The target is TsaE from Alicyclobacillus, the tRNA threonylcarbamoyladenosine biosynthesis protein.

Target, numbered straight along the chain: MEAREWRVDDELAMKRLGERLGALLAPGDAVLLEGPMGAGKTTFAAGVGAGAGVAQPMTSPTYVLRQEHRGRFRVAHYDLYRLYADPERPETLDLESVWALGLDDDLAGGAILLIEWPGPLAEEMEAYLRIILRPEGRARTVRAEAFGMRPESILKEWTAS

Starting binder, a nanobody, also numbered straight along the chain: QVQLQESGGGLVQPGGSLRLSCAASGSIFEILIMGWYRQDPGKGRELVALIAIDGQIAYAGSVKGRFTISRDNAKNTVYLEMSSLKPEDTAVYYCNALILLPDGEPEDFWGQGTQVTVSS

Every structure and every binding outcome described here came from computation; nothing was measured at the bench.

## Round 1: L32R + D108F

Looking at L32R + D108F, the predicted binding verdict was strongly unfavorable, so the starting design stayed on as the parent. In the parent, L32 in CDR1 rested against the target's Y63, and D108 in CDR3 formed a salt bridge with the target's R82. With both swaps in place, the model gave no binding pose clear enough to read. Phenylalanine carries no charge, so losing the partner for R82 probably hurt, though the arginine put at position 32 arrived in the same round and may share the blame.

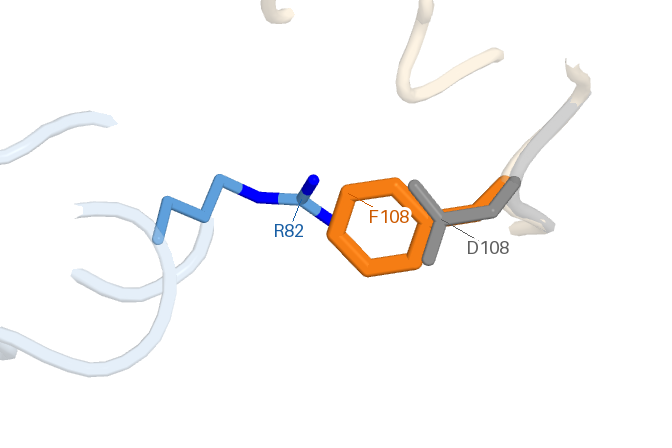
D108F laid onto the earlier design's pose, with the old side chain gray, the new one orange and the target's R82 blue. In every panel, a dashed line is a polar contact in that particular model; a bond that most other predictions lack is treated as absent in the text.

## Round 2: L32V + Y59D

With L32V + Y59D, the binder likely ranked below the parent, by a plain margin, and the parent was kept. V32 in CDR1 still sat against the target's Y63. In CDR2, Y59 had made only passing contact with the target's D94, E96 and S97, and D59 did much the same, reaching A100 as well. Nearby, I33 gained contact with the target's L65 and A58 with its L101, but the backbone hydrogen bond from the binder's G61 to D94 disappeared. That lost bond is the clearest candidate for the drop, and the model doesn't say which swap cost it.

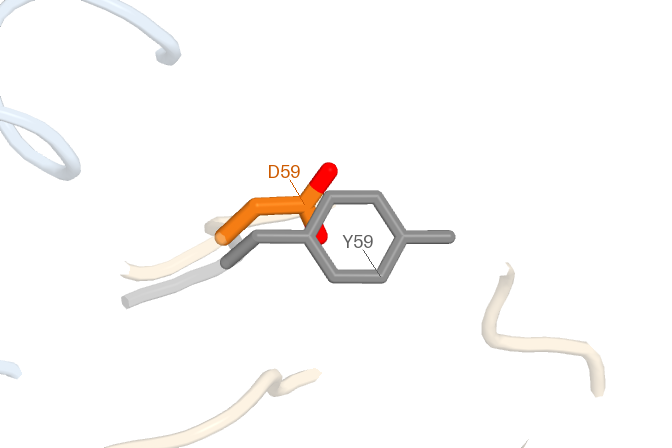
Y59D in close-up, with no target residue near enough to be drawn.

## Round 3: A58D + Y59K

Checked in silico, A58D + Y59K looked like a large downgrade as a binder, and the parent was unchanged. These neighbors lie in CDR2. A58 had brushed the target's L65, L83 and S97, while Y59 hovered near D94, E96 and S97. The variant's placement on the target was too uncertain to interpret. Aspartate is charged where alanine was small and nonpolar, a poor match for L65 and L83, which may be part of the trouble. Lysine's positive charge beside D94 and E96 evidently wasn't enough to rescue the pair.

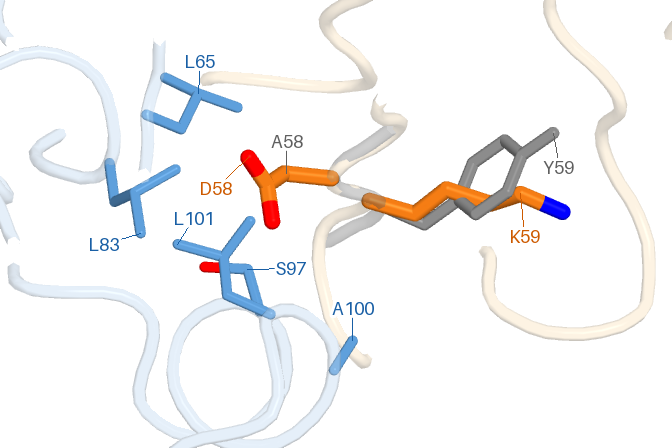
A58D and Y59K laid onto the earlier design's pose, with the target's L65, L83, S97, A100 and L101.

## Round 4: L50Y + L98P

The parent carrying L50Y + L98P was predicted to underperform the unmodified parent by a wide margin in binding the target, so neither swap was kept. L50 in CDR2 had lain against the target's R82, and L98 in CDR3 had covered both Y63 and R82. Neither replacement could be placed with any confidence. Proline is smaller than leucine and probably covers less of that surface, but tyrosine came in at position 50 at the same time, so the loss can't be pinned on either one.

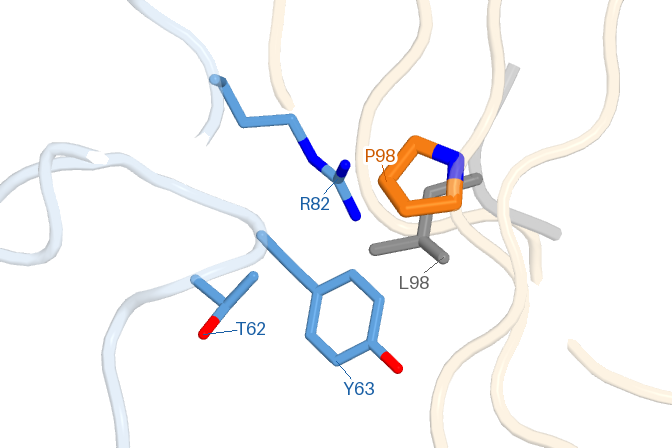
L98P in close-up, with the target's T62, Y63 and R82.

## Round 5: Q56D + D108Q

Looking at Q56D + D108Q, the predicted binding verdict was strongly unfavorable, and the parent stood. Q56 in CDR2 had lain along the target's L65 and R66, its side chain hydrogen-bonding to the backbone of R66. D108 in CDR3 still held its salt bridge with the target's R82. The prediction offered no dependable arrangement for the variant. Glutamine is polar but uncharged, so it can't replace that salt bridge, which may account for some of the fall. Q56D may have contributed too.

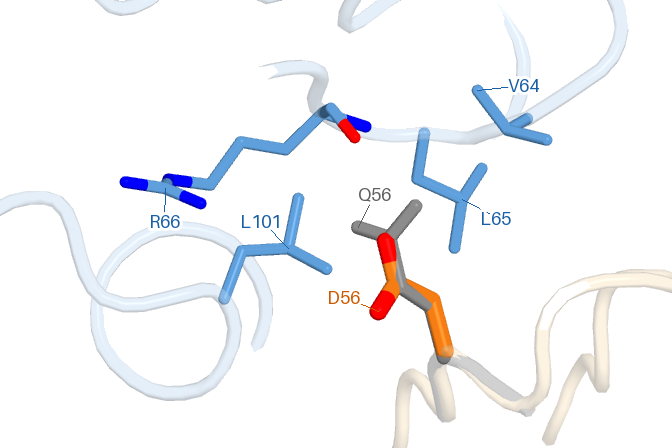
Q56D laid onto the earlier design's pose, with the target's V64, L65, R66 and L101.

## Round 6: L50F + Y59F

With L50F + Y59F, the binder likely ranked far below the parent, which remained in place. Both positions are in CDR2: L50 had been in contact with the target's R82, and Y59 had only skimmed D94, E96 and S97. No reliable pose came back. Phenylalanine is bulkier than leucine, and position 50 may not have room for it. Y59F merely removes a hydroxyl from a residue at the edge, which makes it the less obvious suspect, but the two swaps weren't separated.

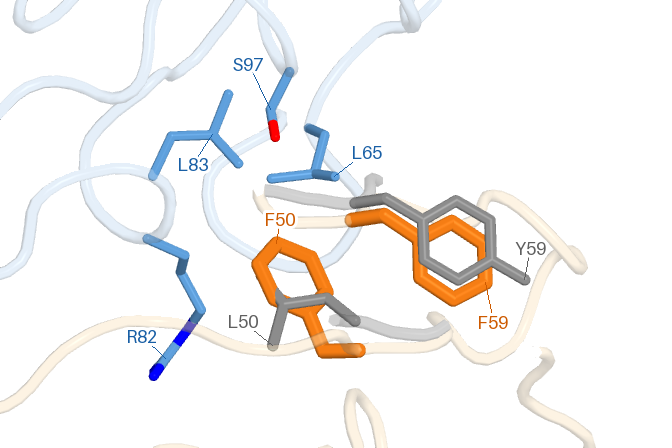
L50F and Y59F in close-up, with the target's L65, R82, L83 and S97.

## Round 7: A58L + Y59F

Checked in silico, A58L + Y59F looked like a plain downgrade as a binder, so the parent carried on unaltered. This variant did hold a readable pose. L58 in CDR2 exchanged alanine's light touch for real contact with the target's L65, L83, A100 and L101, while F59 was left near A100 only. Elsewhere, the binder's L47 came away from L83, L98 came away from Y63, and G61 lost its backbone hydrogen bond to D94. The larger leucine may have won its own contacts by pushing neighboring ones apart.

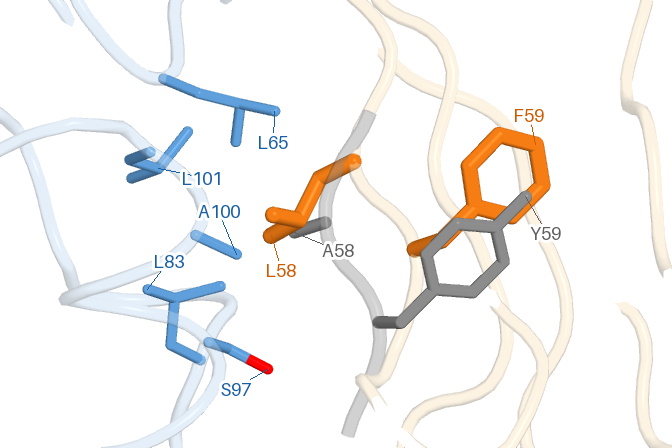
A58L and Y59F in close-up, with the target's L65, L83, S97, A100 and L101.

## Round 8: L98P + D108W

The parent carrying L98P + D108W was predicted to fall far short of the unmodified parent in binding the target, and both swaps were dropped. Both residues belong to CDR3 and both met the target's R82: L98 through nonpolar contact that also took in Y63, D108 through its salt bridge. The modelled complex was too unsure to show what replaced them. Tryptophan is large and uncharged, a poor stand-in for an aspartate facing an arginine, though L98P could be equally responsible.

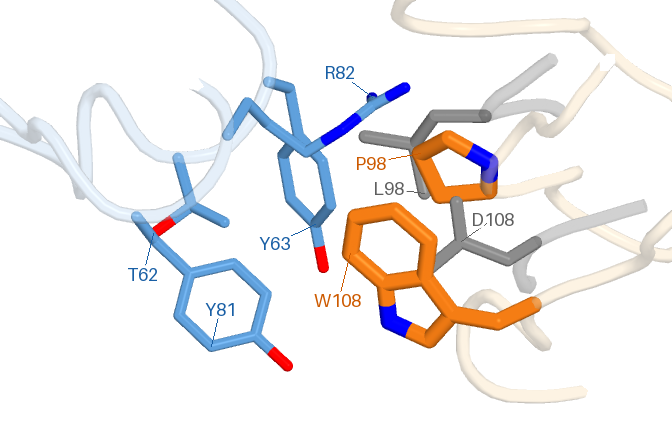
L98P and D108W in close-up, with the target's T62, Y63, Y81 and R82.

## Round 9: E30S + I57L

Looking at E30S + I57L, the predicted binding verdict was unfavorable, by a plain margin, and the parent was retained. E30 in CDR1 had no lasting contact with the target, and S30 had none either. I57 in CDR2 had grazed the target's L101; L57 grazed L101 and L65. Isoleucine and leucine are the same size and equally nonpolar, and nothing was visibly lost, so the contacts don't explain this result.

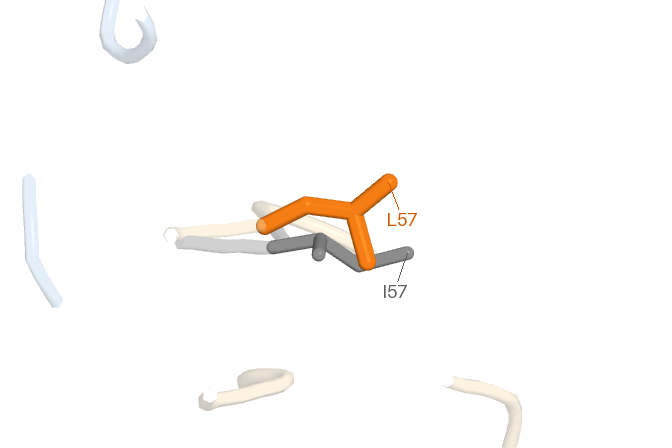
I57L in close-up, with no target residue near enough to be drawn.

## Round 10: L32I + L50V

With L32I + L50V, the binder likely ranked above the parent, by a plain margin, and both swaps were carried into a new parent. I32 in CDR1 kept its place against the target's Y63. In CDR2, V50 left R82 and settled against L65. On the binder's framework, Y37 and R45 both gained contact with the target's A85, and L47 with D94. In exchange, Q56 moved off R66 and P106 off Y63. Valine is smaller than leucine, which may have let the framework sit closer, but the two swaps were never tested apart.

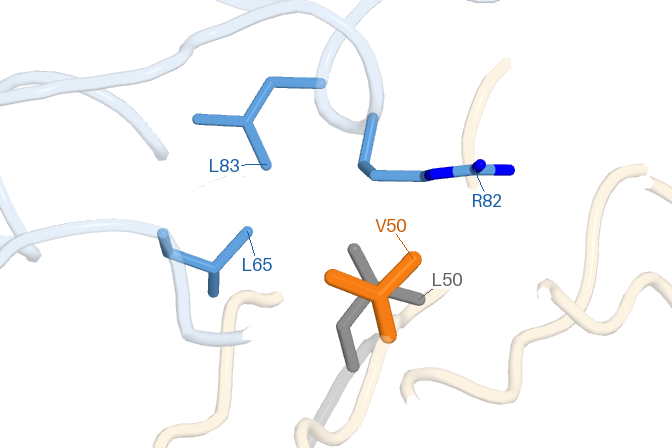
L50V in close-up, with the target's L65, R82 and L83.

## Round 11: I53E + D108Q

Checked in silico, I53E + D108Q looked like a large downgrade as a binder, and the parent, now with I32 and V50, held its place. I53 in CDR2 had lightly touched the target's Y63 and V64, and D108 in CDR3 still had its salt bridge with R82. The variant's position on the target couldn't be trusted. Glutamate would bring a charge to a spot beside nonpolar V64, which seems unfavorable, while D108Q again gave up the charge facing R82. Either could be behind the result.

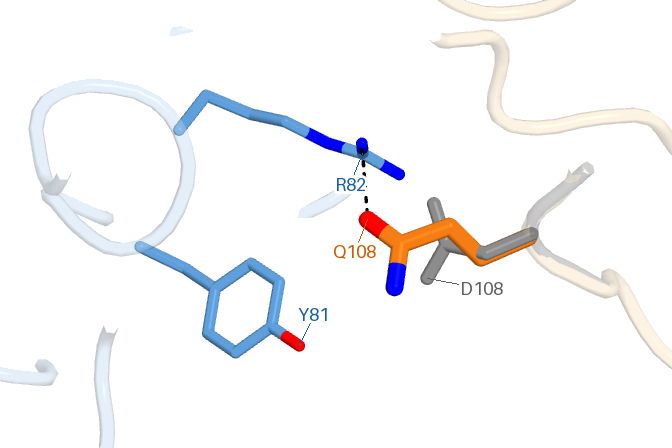
D108Q in close-up, with the target's Y81 and R82.

## Round 12: A58F + Y59R

The parent carrying A58F + Y59R was predicted to underperform the unmodified parent heavily in binding the target, so it was set aside. In CDR2, A58 had grazed the target's L65, L83 and S97, and Y59 had come near D94 and S97. No pose emerged that could be read for contacts. Phenylalanine is much larger than alanine and may not fit at 58. Arginine's charge would seem to suit D94, yet it didn't save the pair.

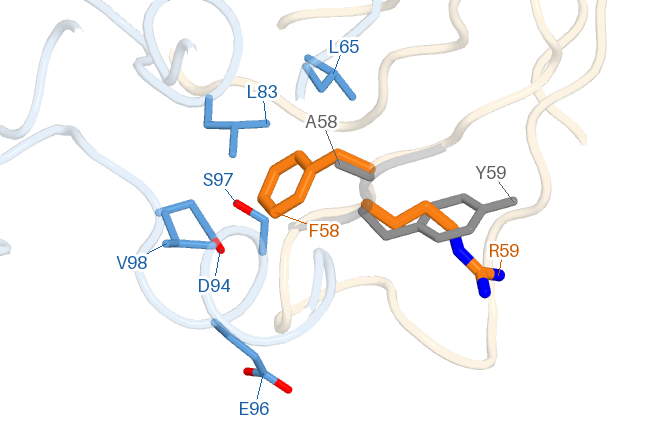
A58F and Y59R laid onto the earlier design's pose, with the target's L65, L83, D94, E96, S97 and V98.

## Round 13: A52W + D108E

Looking at A52W + D108E, the predicted binding verdict was strongly unfavorable, and the parent was left as it was. A52 in CDR2 had nestled against the target's V64; D108 in CDR3 had paired with R82. The model couldn't commit to a way for the variant to dock. Glutamate keeps the negative charge and is only a little longer than aspartate, so the jump from alanine to tryptophan, a far greater change in size, may be the likelier cause. The pairing leaves that open.

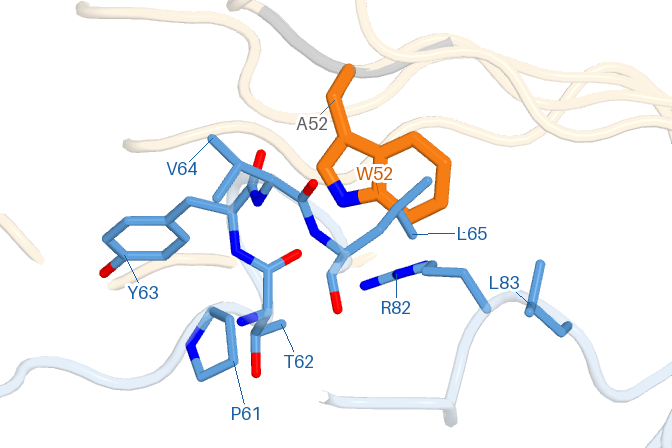
A52W laid onto the earlier design's pose, with the target's P61, T62, Y63, V64, L65, R82 and L83.

## Round 14: I33L + I57W

With I33L + I57W, the binder likely ranked far below the parent, which stayed put. I33 in CDR1 had been lying against the target's R82, and I57 in CDR2 had just reached L101. The variant gave no contacts worth relying on. Leucine matches isoleucine in size and polarity, so the much bulkier tryptophan at 57 is the more natural suspect. Even so, I33L can't be cleared.

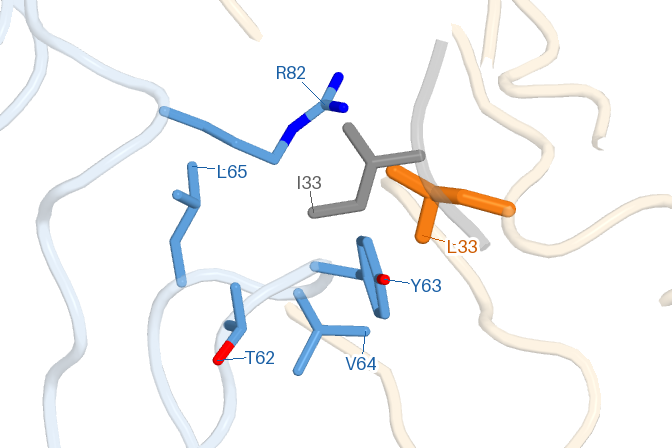
I33L in close-up, with the target's T62, Y63, V64, L65 and R82.

## Round 15: V50D + Q56Y

Checked in silico, V50D + Q56Y looked like a large downgrade as a binder, and the parent kept V50 and Q56. V50 in CDR2 had been set against the target's L65. Q56, in the same loop, had rested on V64 and L65 while its side chain hydrogen-bonded to the backbone of V64 and R66. The predicted complex was too vague to follow either residue. A charged aspartate is a poor companion for nonpolar L65, which probably counted against it, and Q56Y may have added to the damage.

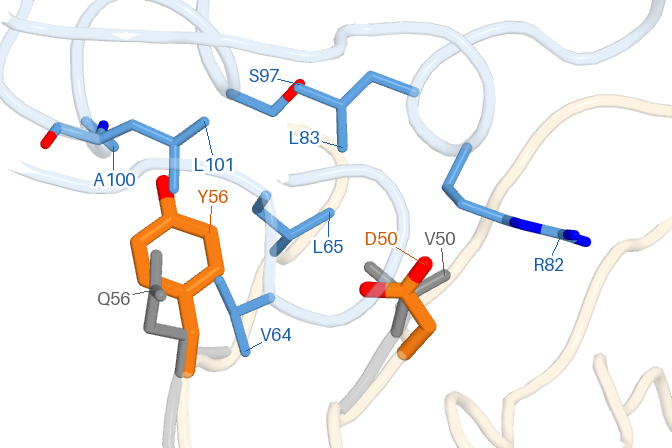
V50D and Q56Y laid onto the earlier design's pose, with the target's V64, L65, R82, L83, S97, A100 and L101.

## Round 16: I33P + Y59L

The parent carrying I33P + Y59L was predicted to outperform the unmodified parent, by a plain margin, in binding the target, and it became the new parent. P33 in CDR1 met the target's Y63 as well as R82, whereas L59 in CDR2 stayed as loosely placed near D94 and S97 as the tyrosine had been. The binder's M34 and I51 each gained a backbone hydrogen bond to R82, and V50 now touched R82 too. Against that, I32 left Y63, Q56 left L65, and D108 lost its salt bridge with R82. The new hydrogen bonds may have made up for that loss. Which swap brought them is unresolved.

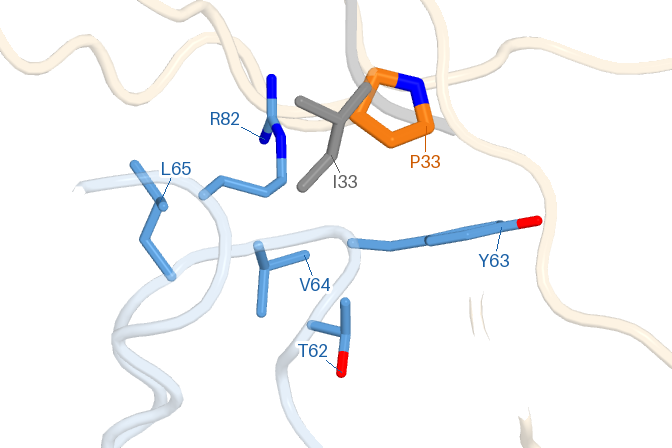
I33P in close-up, with the target's T62, Y63, V64, L65 and R82.

## Round 17: P33W + I99P

Looking at P33W + I99P, the predicted binding verdict was strongly unfavorable, and the parent held on to P33 and I99. P33 in CDR1 had been in contact with the target's Y63 and R82, and I99 in CDR3 had just touched Y63. Neither new side chain could be located with confidence. Tryptophan is far larger than proline and may be too big for this place, but the proline introduced at 99 could have done harm as well.

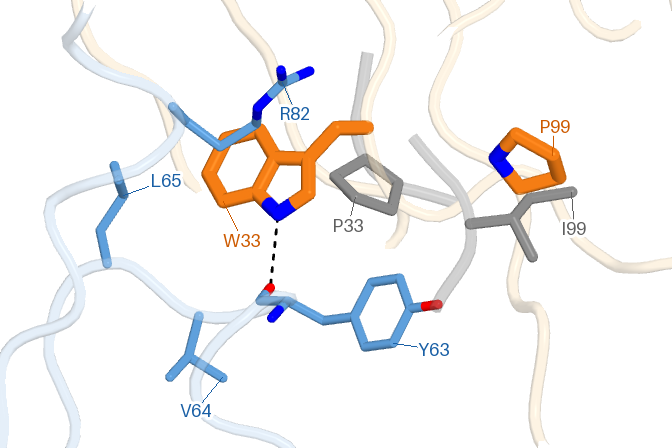
P33W and I99P in close-up, with the target's Y63, V64, L65 and R82.

## Round 18: I51G + L59E

With I51G + L59E, the binder likely ranked alongside the parent, and the parent was not replaced. I51 in CDR2 had served the interface through a backbone hydrogen bond to the target's R82, and G51 kept it. E59 stayed at the same loose distance from D94 and S97 as L59. The one recorded loss was L98's contact with R82. Since the bond at 51 comes from the backbone, removing the side chain there may cost little.

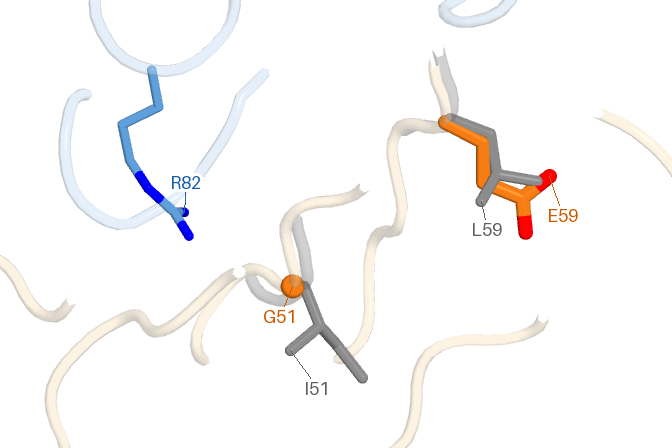
I51G and L59E in close-up, with the target's R82.

## The design that came out on top

The best design was the parent from round 16, which carries L32I, I33P, L50V and Y59L. It was predicted to bind far better than the starting nanobody.

Final binder: QVQLQESGGGLVQPGGSLRLSCAASGSIFEIIPMGWYRQDPGKGRELVAVIAIDGQIALAGSVKGRFTISRDNAKNTVYLEMSSLKPEDTAVYYCNALILLPDGEPEDFWGQGTQVTVSS

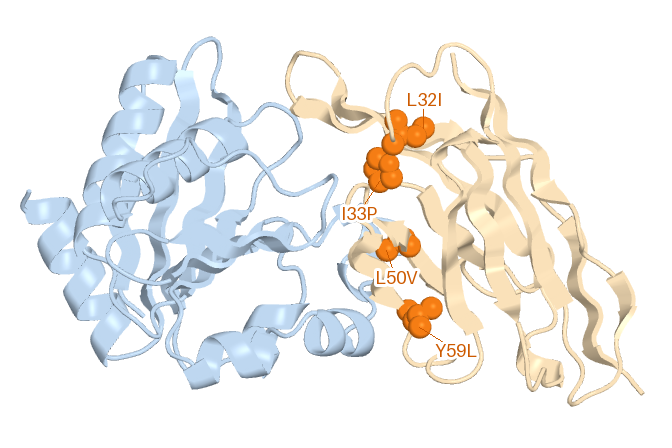
The whole final complex, with the target pale blue, the binder pale orange and the side chains that differ from the start as orange spheres.

## What this target wants from a binder

The predictions favor a binder built around the target's Y63 and R82, with nonpolar contact reaching V64, L65 and L83. Nearly all swaps came in pairs, so most of these lessons are associations.

In CDR1, a nonpolar residue suits position 32: isoleucine was in a winning pair, while valine and arginine were in losing ones. Proline at 33 is favored over leucine or tryptophan.

In CDR2, position 50 is best kept small and nonpolar. Valine did well there, and tyrosine, phenylalanine and aspartate all went with heavy losses. Alanine should stay at 52 and 58, since every larger side chain tried there lost ground, as did aspartate at 58. Q56 is worth keeping for its hydrogen bonds to the target's backbone, and I53 for its contact with Y63 and V64. Position 51 works through its backbone and seems to tolerate glycine. Position 59 sits at the edge; leucine is in the best design and glutamate roughly matched it, but adding a positive charge to court D94 didn't pay.

In CDR3, L98 spreads over T62, Y63, Y81 and R82, and proline there failed both times. D108 is best left alone: phenylalanine, glutamine, tryptophan and even glutamate all accompanied large losses. Its salt bridge can't be the whole reason, because the best design lacks it and has D108 hydrogen-bonded to the target's Y81 instead.

On the framework, Y37, R45, L47 and G61 support the interface around R82 to A85 and D94. G61's hydrogen bond to D94 deserves protection, as both variants that lost it were predicted to be weaker.